User: A phenylalanine on a helix of my target, the Immunity protein 30 domain-containing protein from Clostridium, lies beneath a nanobody's binding loops. What surrounds it?

Target: MNNGVFVKNCKNMSLKLFEVMEIEFEDSTEFDRQMLAMFSFGMISAYGMEEKVAVDVVSVTTEYVLIKVFKYSKEQAKTFLKLLINSTKKEQNPTYYRIIHEGIEMYYEYAKDECDKMFDRIMKMYLAFKKK

Starting nanobody: QVQLQESGGGLVQPGGSLRLSCAASGFTDRNSLLSWVRQAPGEGREWVSSIAVRNGSKFYAKSVKGRFTIARDNVKNTLYLLMDSLKSDDTAVYYCAKESRPFSDEIESWGQGTQVTVSS

In silico complex, binder last:
């Protein structure tokens, strides 16, 4: 797959999360953005694996999405990307690992346009993370 | 402004059943999450169950899954909690609550609460 097409598709996939939740970015909180960004990383990783995209392209694409979709500064996006990559190991951050893993599963719901299942998956993590 | 009024609490024996009702007045946004939350004496508030207004999806705390059922009557604008196989641990004041967004950290509106007591 052409890297330009991969980046475009990942941007659109990440923007879809705001559409699925029916929230405007301007109304989102930092908690909302961090949660959705972790889901986005999971989805981008799953999509990259399916399309056999190189790991460094997945990383650069994730950084681009953090800046363009989630509006992080370049410095913030580099820091958050490092945290996301480290959190692919369960022992490093079990909570973030779980959200990223849910994002991996949600990619297949996205690919089938199963928006209600995506909504339910995000809500399940919200309730587990916020309500215990 | 949404107003919430709980009813249906009472004294019940272990293994018994109750149905709680929450009458909601005012506007309920389709992105709202409607919840039951309980508070035992001397304890913090514990989330019990939620229903998403948008699609009717239901969510349960581990402690009540399989025993409690949340439901909503859209015509009457009433939230229900059907409680079966009640245990002494279920003794609490039960509140219904509304969150205006699925990600909100804060509950926007609370009811007055209804007492549920499970005792021999």
């Amino acid at each position: 797959m052409n890297n330009g097409v991969f980046v475009k598709n990942c941007k659109n996939m990440s923007l879809k999360l705001f559409e699925v939740m029916e929230i405007e970015f301007e109304d989102s909180t930092e908690f909302d953005r961090q949660m959705l960004a972790m889901f986005s990383f999971g989805m981008i990783s799953a999509y990259g694996m399916e399309e056999k995209v190189a790991v460094d392209v997945v990383s650069v694409t994730t950084e681009y999405v953090l800046i363009k979709v989630f509006k992080y500064s370049k410095e913030q996006a580099k820091t958050f990307l490092k945290l996301l990559i480290n959190s692919t190991k369960k022992e490093q951050n079990p909570t973030y690992y779980r959200i990223i893993h849910e994002g991996i599963e949600m990619y297949y719901e996205y690919a089938k346009d199963e928006c209600d299942k995506m909504f339910d998956r995000i809500m399940k993590m919200y309730l587990a993370f916020k309500k215990k | 402004q949404v107003q919430l009024q709980e009813s249906g609490g009472g004294l019940v024996q272990p293994g018994g059943s109750l149905r709680l009702s929450c009458a909601a007045s005012g506007f309920t946004d389709r992105n709202s999450l409607l919840s039951w939350v309980r508070q035992a004496p001397g304890e913090g508030r514990e989330w019990v169950s939620s229903i998403a207004v948008r699609n009717g999806s239901k969510f349960y705390a581990k402690s009540v899954k399989g025993r409690f059922t949340i439901a909503r009557d859209n015509v009457k604008n009433t939230l229900y909690l059907l409680m079966d196989s009640l245990k002494s641990d279920d003794t609490a004041v039960y509140y219904c609550a509304k969150e205006s967004r699925p990600f909100s950290d804060e509950i926007e509106s609370w009811g007055q609460g209804t007492q549920v007591t499970v005792s021999s």

Expert: That is target F119, which forms a hydrophobic patch with M21, M123 and L127, bordered by acidic E22, D32 and D120. The nanobody covers it mainly with CDR2 and CDR3. All structures and outcomes here are computed, not measured. Numbering is sequential along each chain, rather than by an antibody scheme.

User: Is F59E/F103I predicted to improve on the start?

Expert: No, it is a large step backward. Binder F59 in CDR2 originally rests on target M123 and L127, and F103 in CDR3 fills a pocket of target M21, I23, D32, L36, I122 and Y126. The mutant has no reliable pose, perhaps partly because a charge suits the hydrophobic patch poorly.

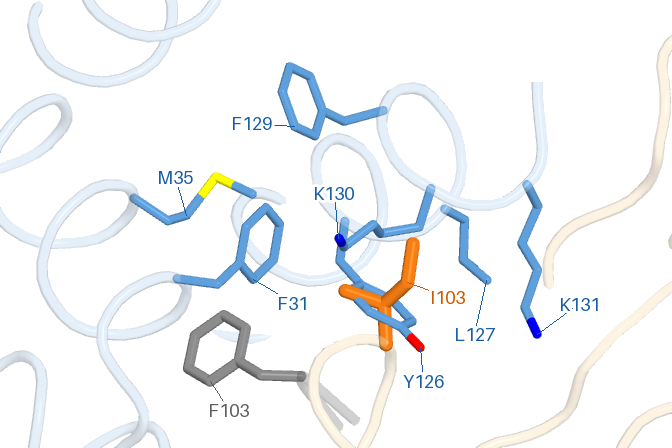
F103I is overlaid on the earlier pose near target F31, M35 and Y126, with the old side chain gray, the new orange and the target blue. Here and below, any dashes link polar atoms that lie close in one sampled model; the text counts only contacts that most of the models share.

User: Would you expect L33Y/S57Y to destabilise the complex?

Expert: Yes, severe destabilisation is predicted. Binder L33 in CDR1 touches target M123, and S57 in CDR2 hydrogen-bonds to target D120. The mutant cannot be placed confidently, so one or both tyrosines may be too bulky.

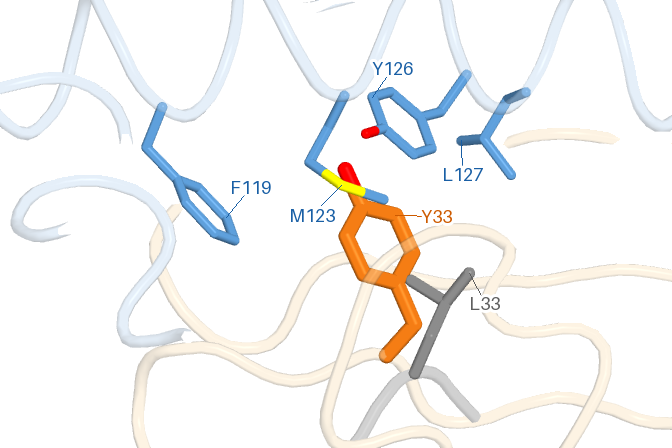
L33Y is shown with target F119, M123, Y126 and L127.

User: Would D29S/N31L strengthen the grip?

Expert: Yes, predicted binding strengthens, making this the current lead. In CDR1, position 29 has no lasting contact either way, while L31 packs against target E22, which N31 only grazes. That packing may help, although binder R101 loses its salt bridge to target D32.

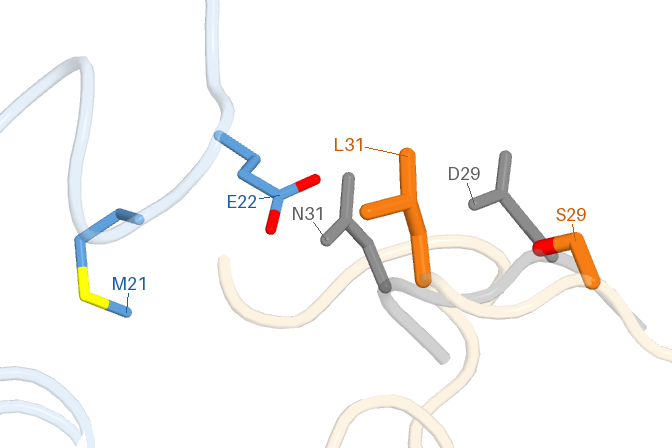
N31L and D29S are shown with target M21 and E22.

User: Does N55F/E99W improve binding, or is it a liability?

Expert: It is a predicted liability. In CDR2, F55 keeps contact with target F119 and adds C115 and D116, but gives up N55's hydrogen bond to target D120. In CDR3, W99 leans on target Y126, which E99 hardly reaches. Binder R54 also leaves target F119, and the new packing apparently fails to repay the losses.

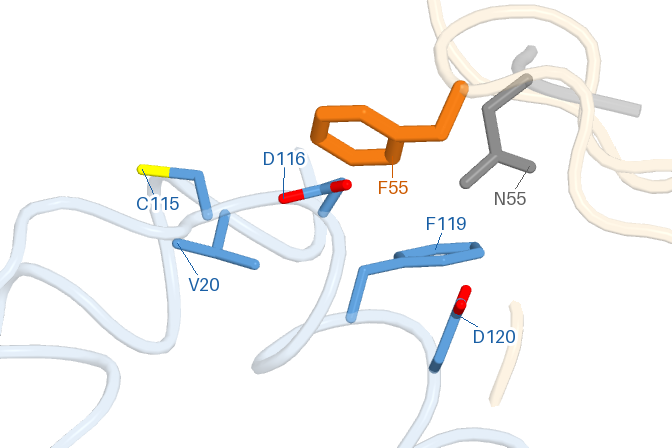
N55F is shown with target C115, D116, F119 and D120.

User: Is R54K/F59W beneficial, detrimental or neutral?

Expert: Strongly detrimental, as modelled. In the current lead, R54 in CDR2 hydrogen-bonds to the target's V20 backbone, forms salt bridges with E22 and D116, and lies against E22 and F119. Binder F59 covers target D120, M123 and L127. No dependable pose emerges; lysine may not reproduce arginine's network, or tryptophan may not fit.

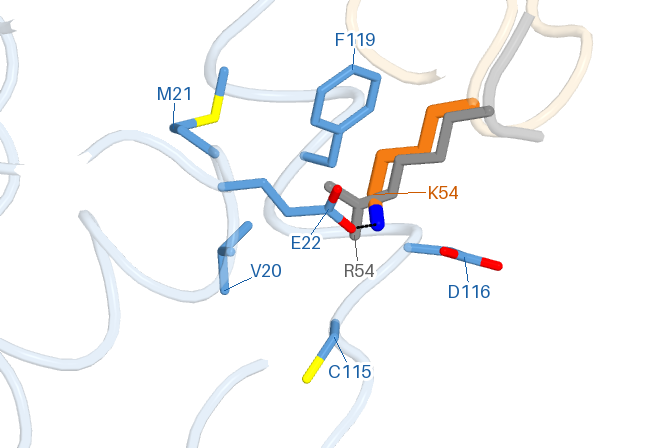
R54K is shown with target V20, E22, D116 and F119.

User: Is T28I/F103L an improvement on the current lead?

Expert: Yes, a predicted improvement, and both substitutions carry forward. Position 28 in CDR1 makes no stable contact before or after. Binder L103 retains target M21, D32, L36 and Y126 but drops I23 and I122. The pocket seems not to require a ring, though the contacts don't explain the gain.

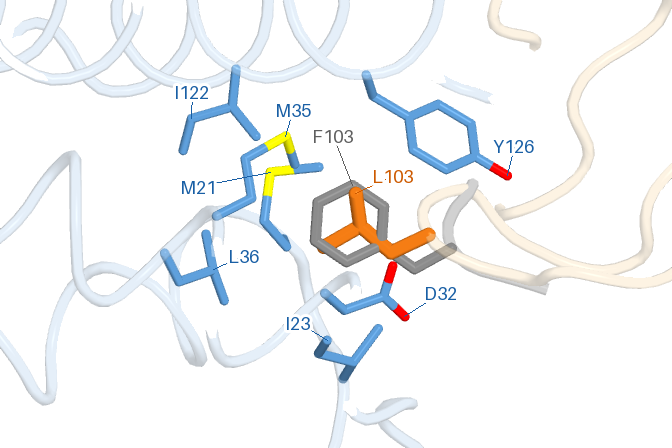
F103L is shown with target M21, D32, L36 and Y126.

User: Would R101Y/L103V destabilise the complex?

Expert: Yes, a large loss of stability is expected. Binder R101 hydrogen-bonds to the target's D27 backbone, whereas Y101 moves onto target M21, F119, M123 and Y126. Binder V103 leaves the pocket for target D27, and binder P102 slides from target F119 and M123 to I23 and D32. This rearranged CDR3 presumably fits less well.

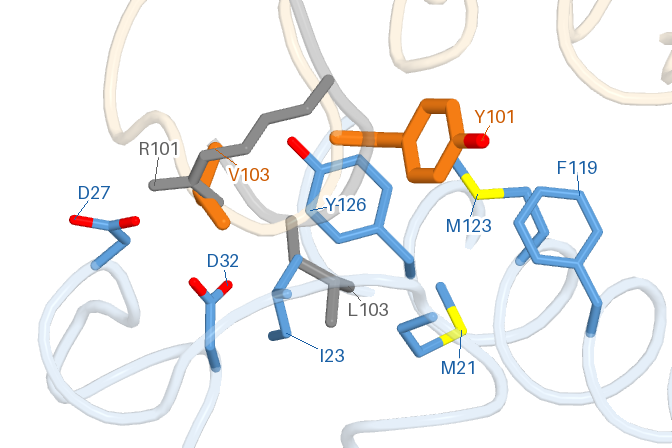
L103V and R101Y are shown with target M21, D27, F119 and Y126.

User: Would R30K/N55Y tighten the grip?

Expert: No, the modelled grip weakens. In CDR1, R30's salt bridge to target E22 dwindles to a glancing contact from K30. Binder Y55 meets target D116 and F119 without the D120 hydrogen bond. The pose shifts, pulling binder R54 off target V20 and F119, and binder P102 off target M123. Lost polar bonds are a plausible cause.

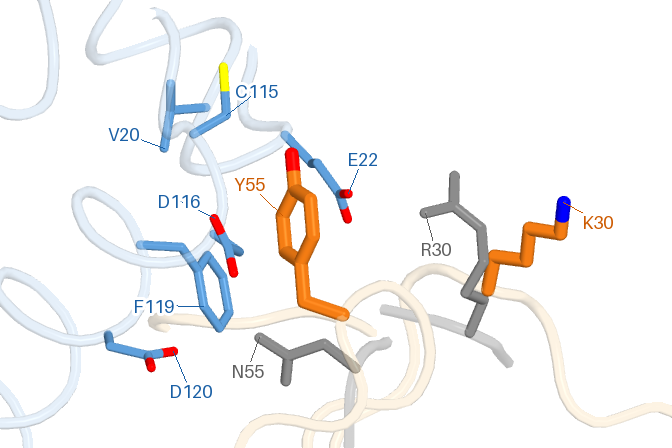
N55Y and R30K are shown with target E22, D116, F119 and D120.

User: Is A52V/I107V a help or a liability?

Expert: A major liability in the predictions. Position 52 in CDR2 touches target F119 as either alanine or valine, and position 107 in CDR3 loses only a faint contact with target K132. Binder F59 gains target K124. These contacts don't account for the drop.

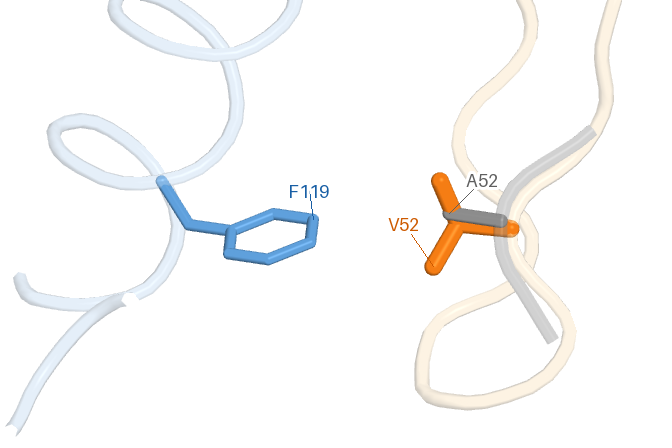
A52V is shown with target F119.

User: Which label fits E99Y/L103M: beneficial, detrimental or neutral?

Expert: Beneficial, as computed, so it becomes the current lead. Binder E99 hydrogen-bonds to target Y126 and pairs with K130, while Y99 only brushes that lysine. Binder M103 keeps leucine's pocket partners, and framework K65 approaches the like-charged target K124. Flexible methionine may fit the pocket better, but neither substitution can be credited alone.

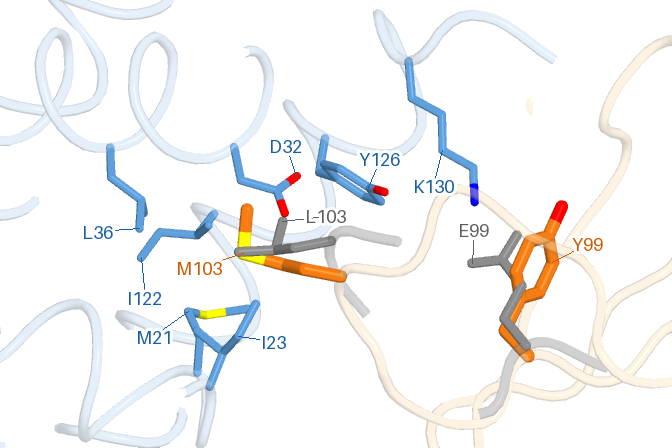
L103M and E99Y are shown with target M21, L36, Y126 and K130.

User: Is L31Y/S104F predicted to improve on that?

Expert: No, it is a long step backward. Beforehand, binder L31 rests on target E22, and the backbone of S104 in CDR3 hydrogen-bonds to target Y126 and K130. The mutant lacks a trustworthy pose; a ring at either position may crowd the interface.

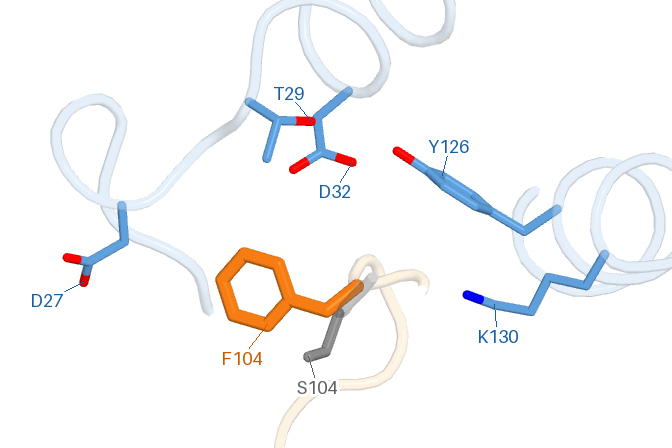
S104F is shown with target D27, T29, Y126 and K130.

User: Would you expect Y99Q/S104F to destabilise the complex?

Expert: Yes, the modelled complex is far less stable. Binder Q99 grazes target Y126 instead of K130, and binder F104 keeps the backbone bond to Y126 but not K130. Binder R101 loses its bond to target D27, and binder M103 loses target L36, suggesting that CDR3 is unseated.

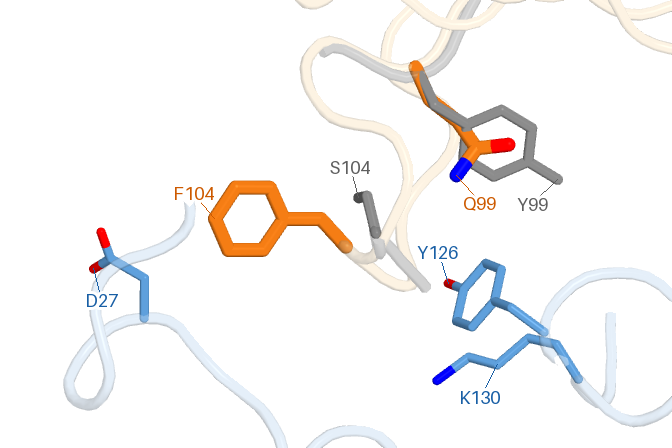
S104F and Y99Q are shown with target D27, Y126 and K130.

User: Would F59L/P102M strengthen the hold?

Expert: No, predicted binding weakens sharply. Binder F59 spans target D120, M123 and L127, while P102 in CDR3 sits on target F119 and M123. The mutant's placement is uncertain. Losing the broad ring or proline's rigidity could be responsible.

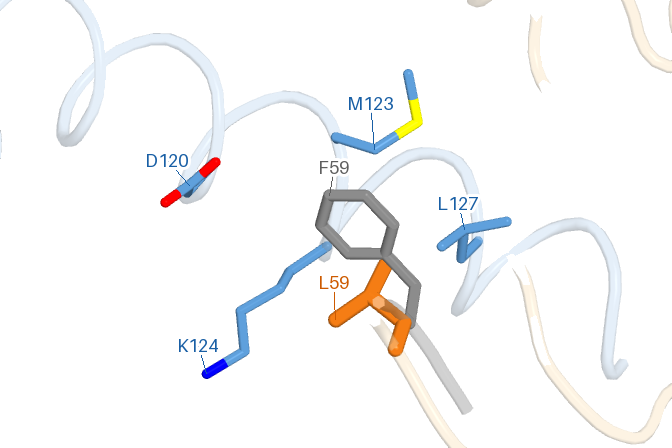
F59L is shown with target D120, M123, K124 and L127.

User: Does R54W/P102V improve binding or harm it?

Expert: It is predicted to harm it greatly. Binder R54 normally engages target V20, E22 and F119, beside binder P102 on the hydrophobic patch. No convincing pose remains, possibly because tryptophan cannot form the salt bridge or valine loosens the loop.

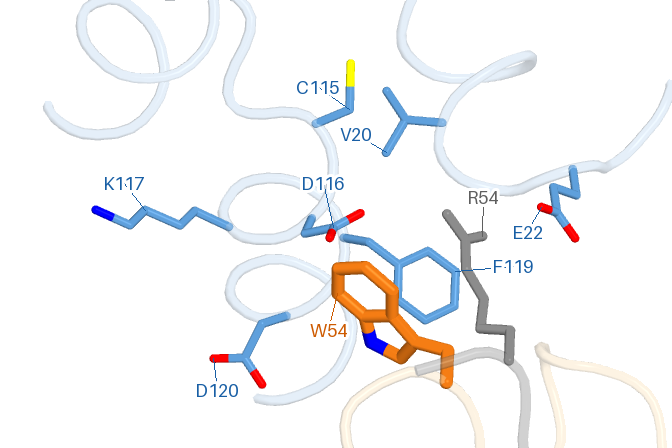
R54W is shown with target V20, E22, D116 and F119.

User: Choose a label for F59V/D105A: beneficial, detrimental or neutral.

Expert: Highly detrimental, by prediction. Binder V59 touches target K124 and L127 but abandons D120 and M123. In CDR3, position 105 trades faint contacts with target T29 and Y126 for one with K130. Despite some new contacts elsewhere, binder R101 loses its bond to target D27, and binder M103 loses target L36. Valine may be too small to cover the helix.

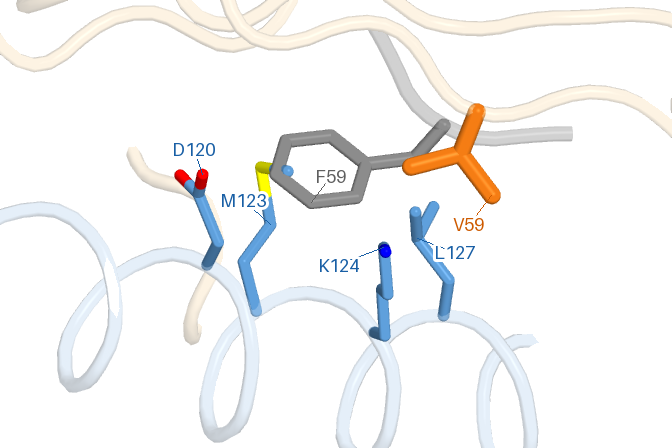
F59V is shown with target D120, M123, K124 and L127.

User: Which design is best overall?

Expert: The one carrying T28I/D29S/N31L/E99Y/F103M. It is predicted to bind far better than the start, with a confidently modelled interface.

Final nanobody: QVQLQESGGGLVQPGGSLRLSCAASGFISRLSLLSWVRQAPGEGREWVSSIAVRNGSKFYAKSVKGRFTIARDNVKNTLYLLMDSLKSDDTAVYYCAKYSRPMSDEIESWGQGTQVTVSS

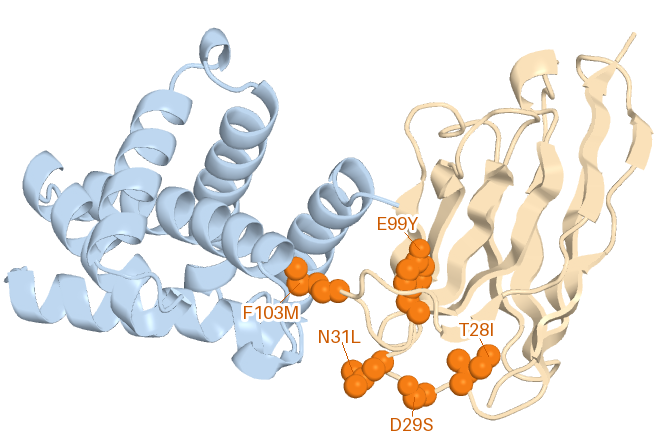
The final complex shows the target in pale blue and the binder in pale orange, with side chains that differ from the start as orange spheres.

User: What does this target want from a binder?

Expert: The predictions favor hydrophobic cover over target F119, M123 and L127, supplied by binder L33, W47, small A52, aromatic F59 and rigid P102. For the pocket around target M21, L36 and Y126, they favor methionine or leucine at binder position 103.

Around that core, they favor polar partners: binder R30 and R54 for target E22, with binder L31 packed alongside; binder N55 and S57 for target D120; binder R101 for the target's D27 backbone; and a small binder S104 whose backbone reaches target Y126 and K130.

They disfavor mutants that replace binder F59 or P102, or put aromatic rings in place of those polar partners. Because the substitutions come in pairs, each single-position preference remains an inference.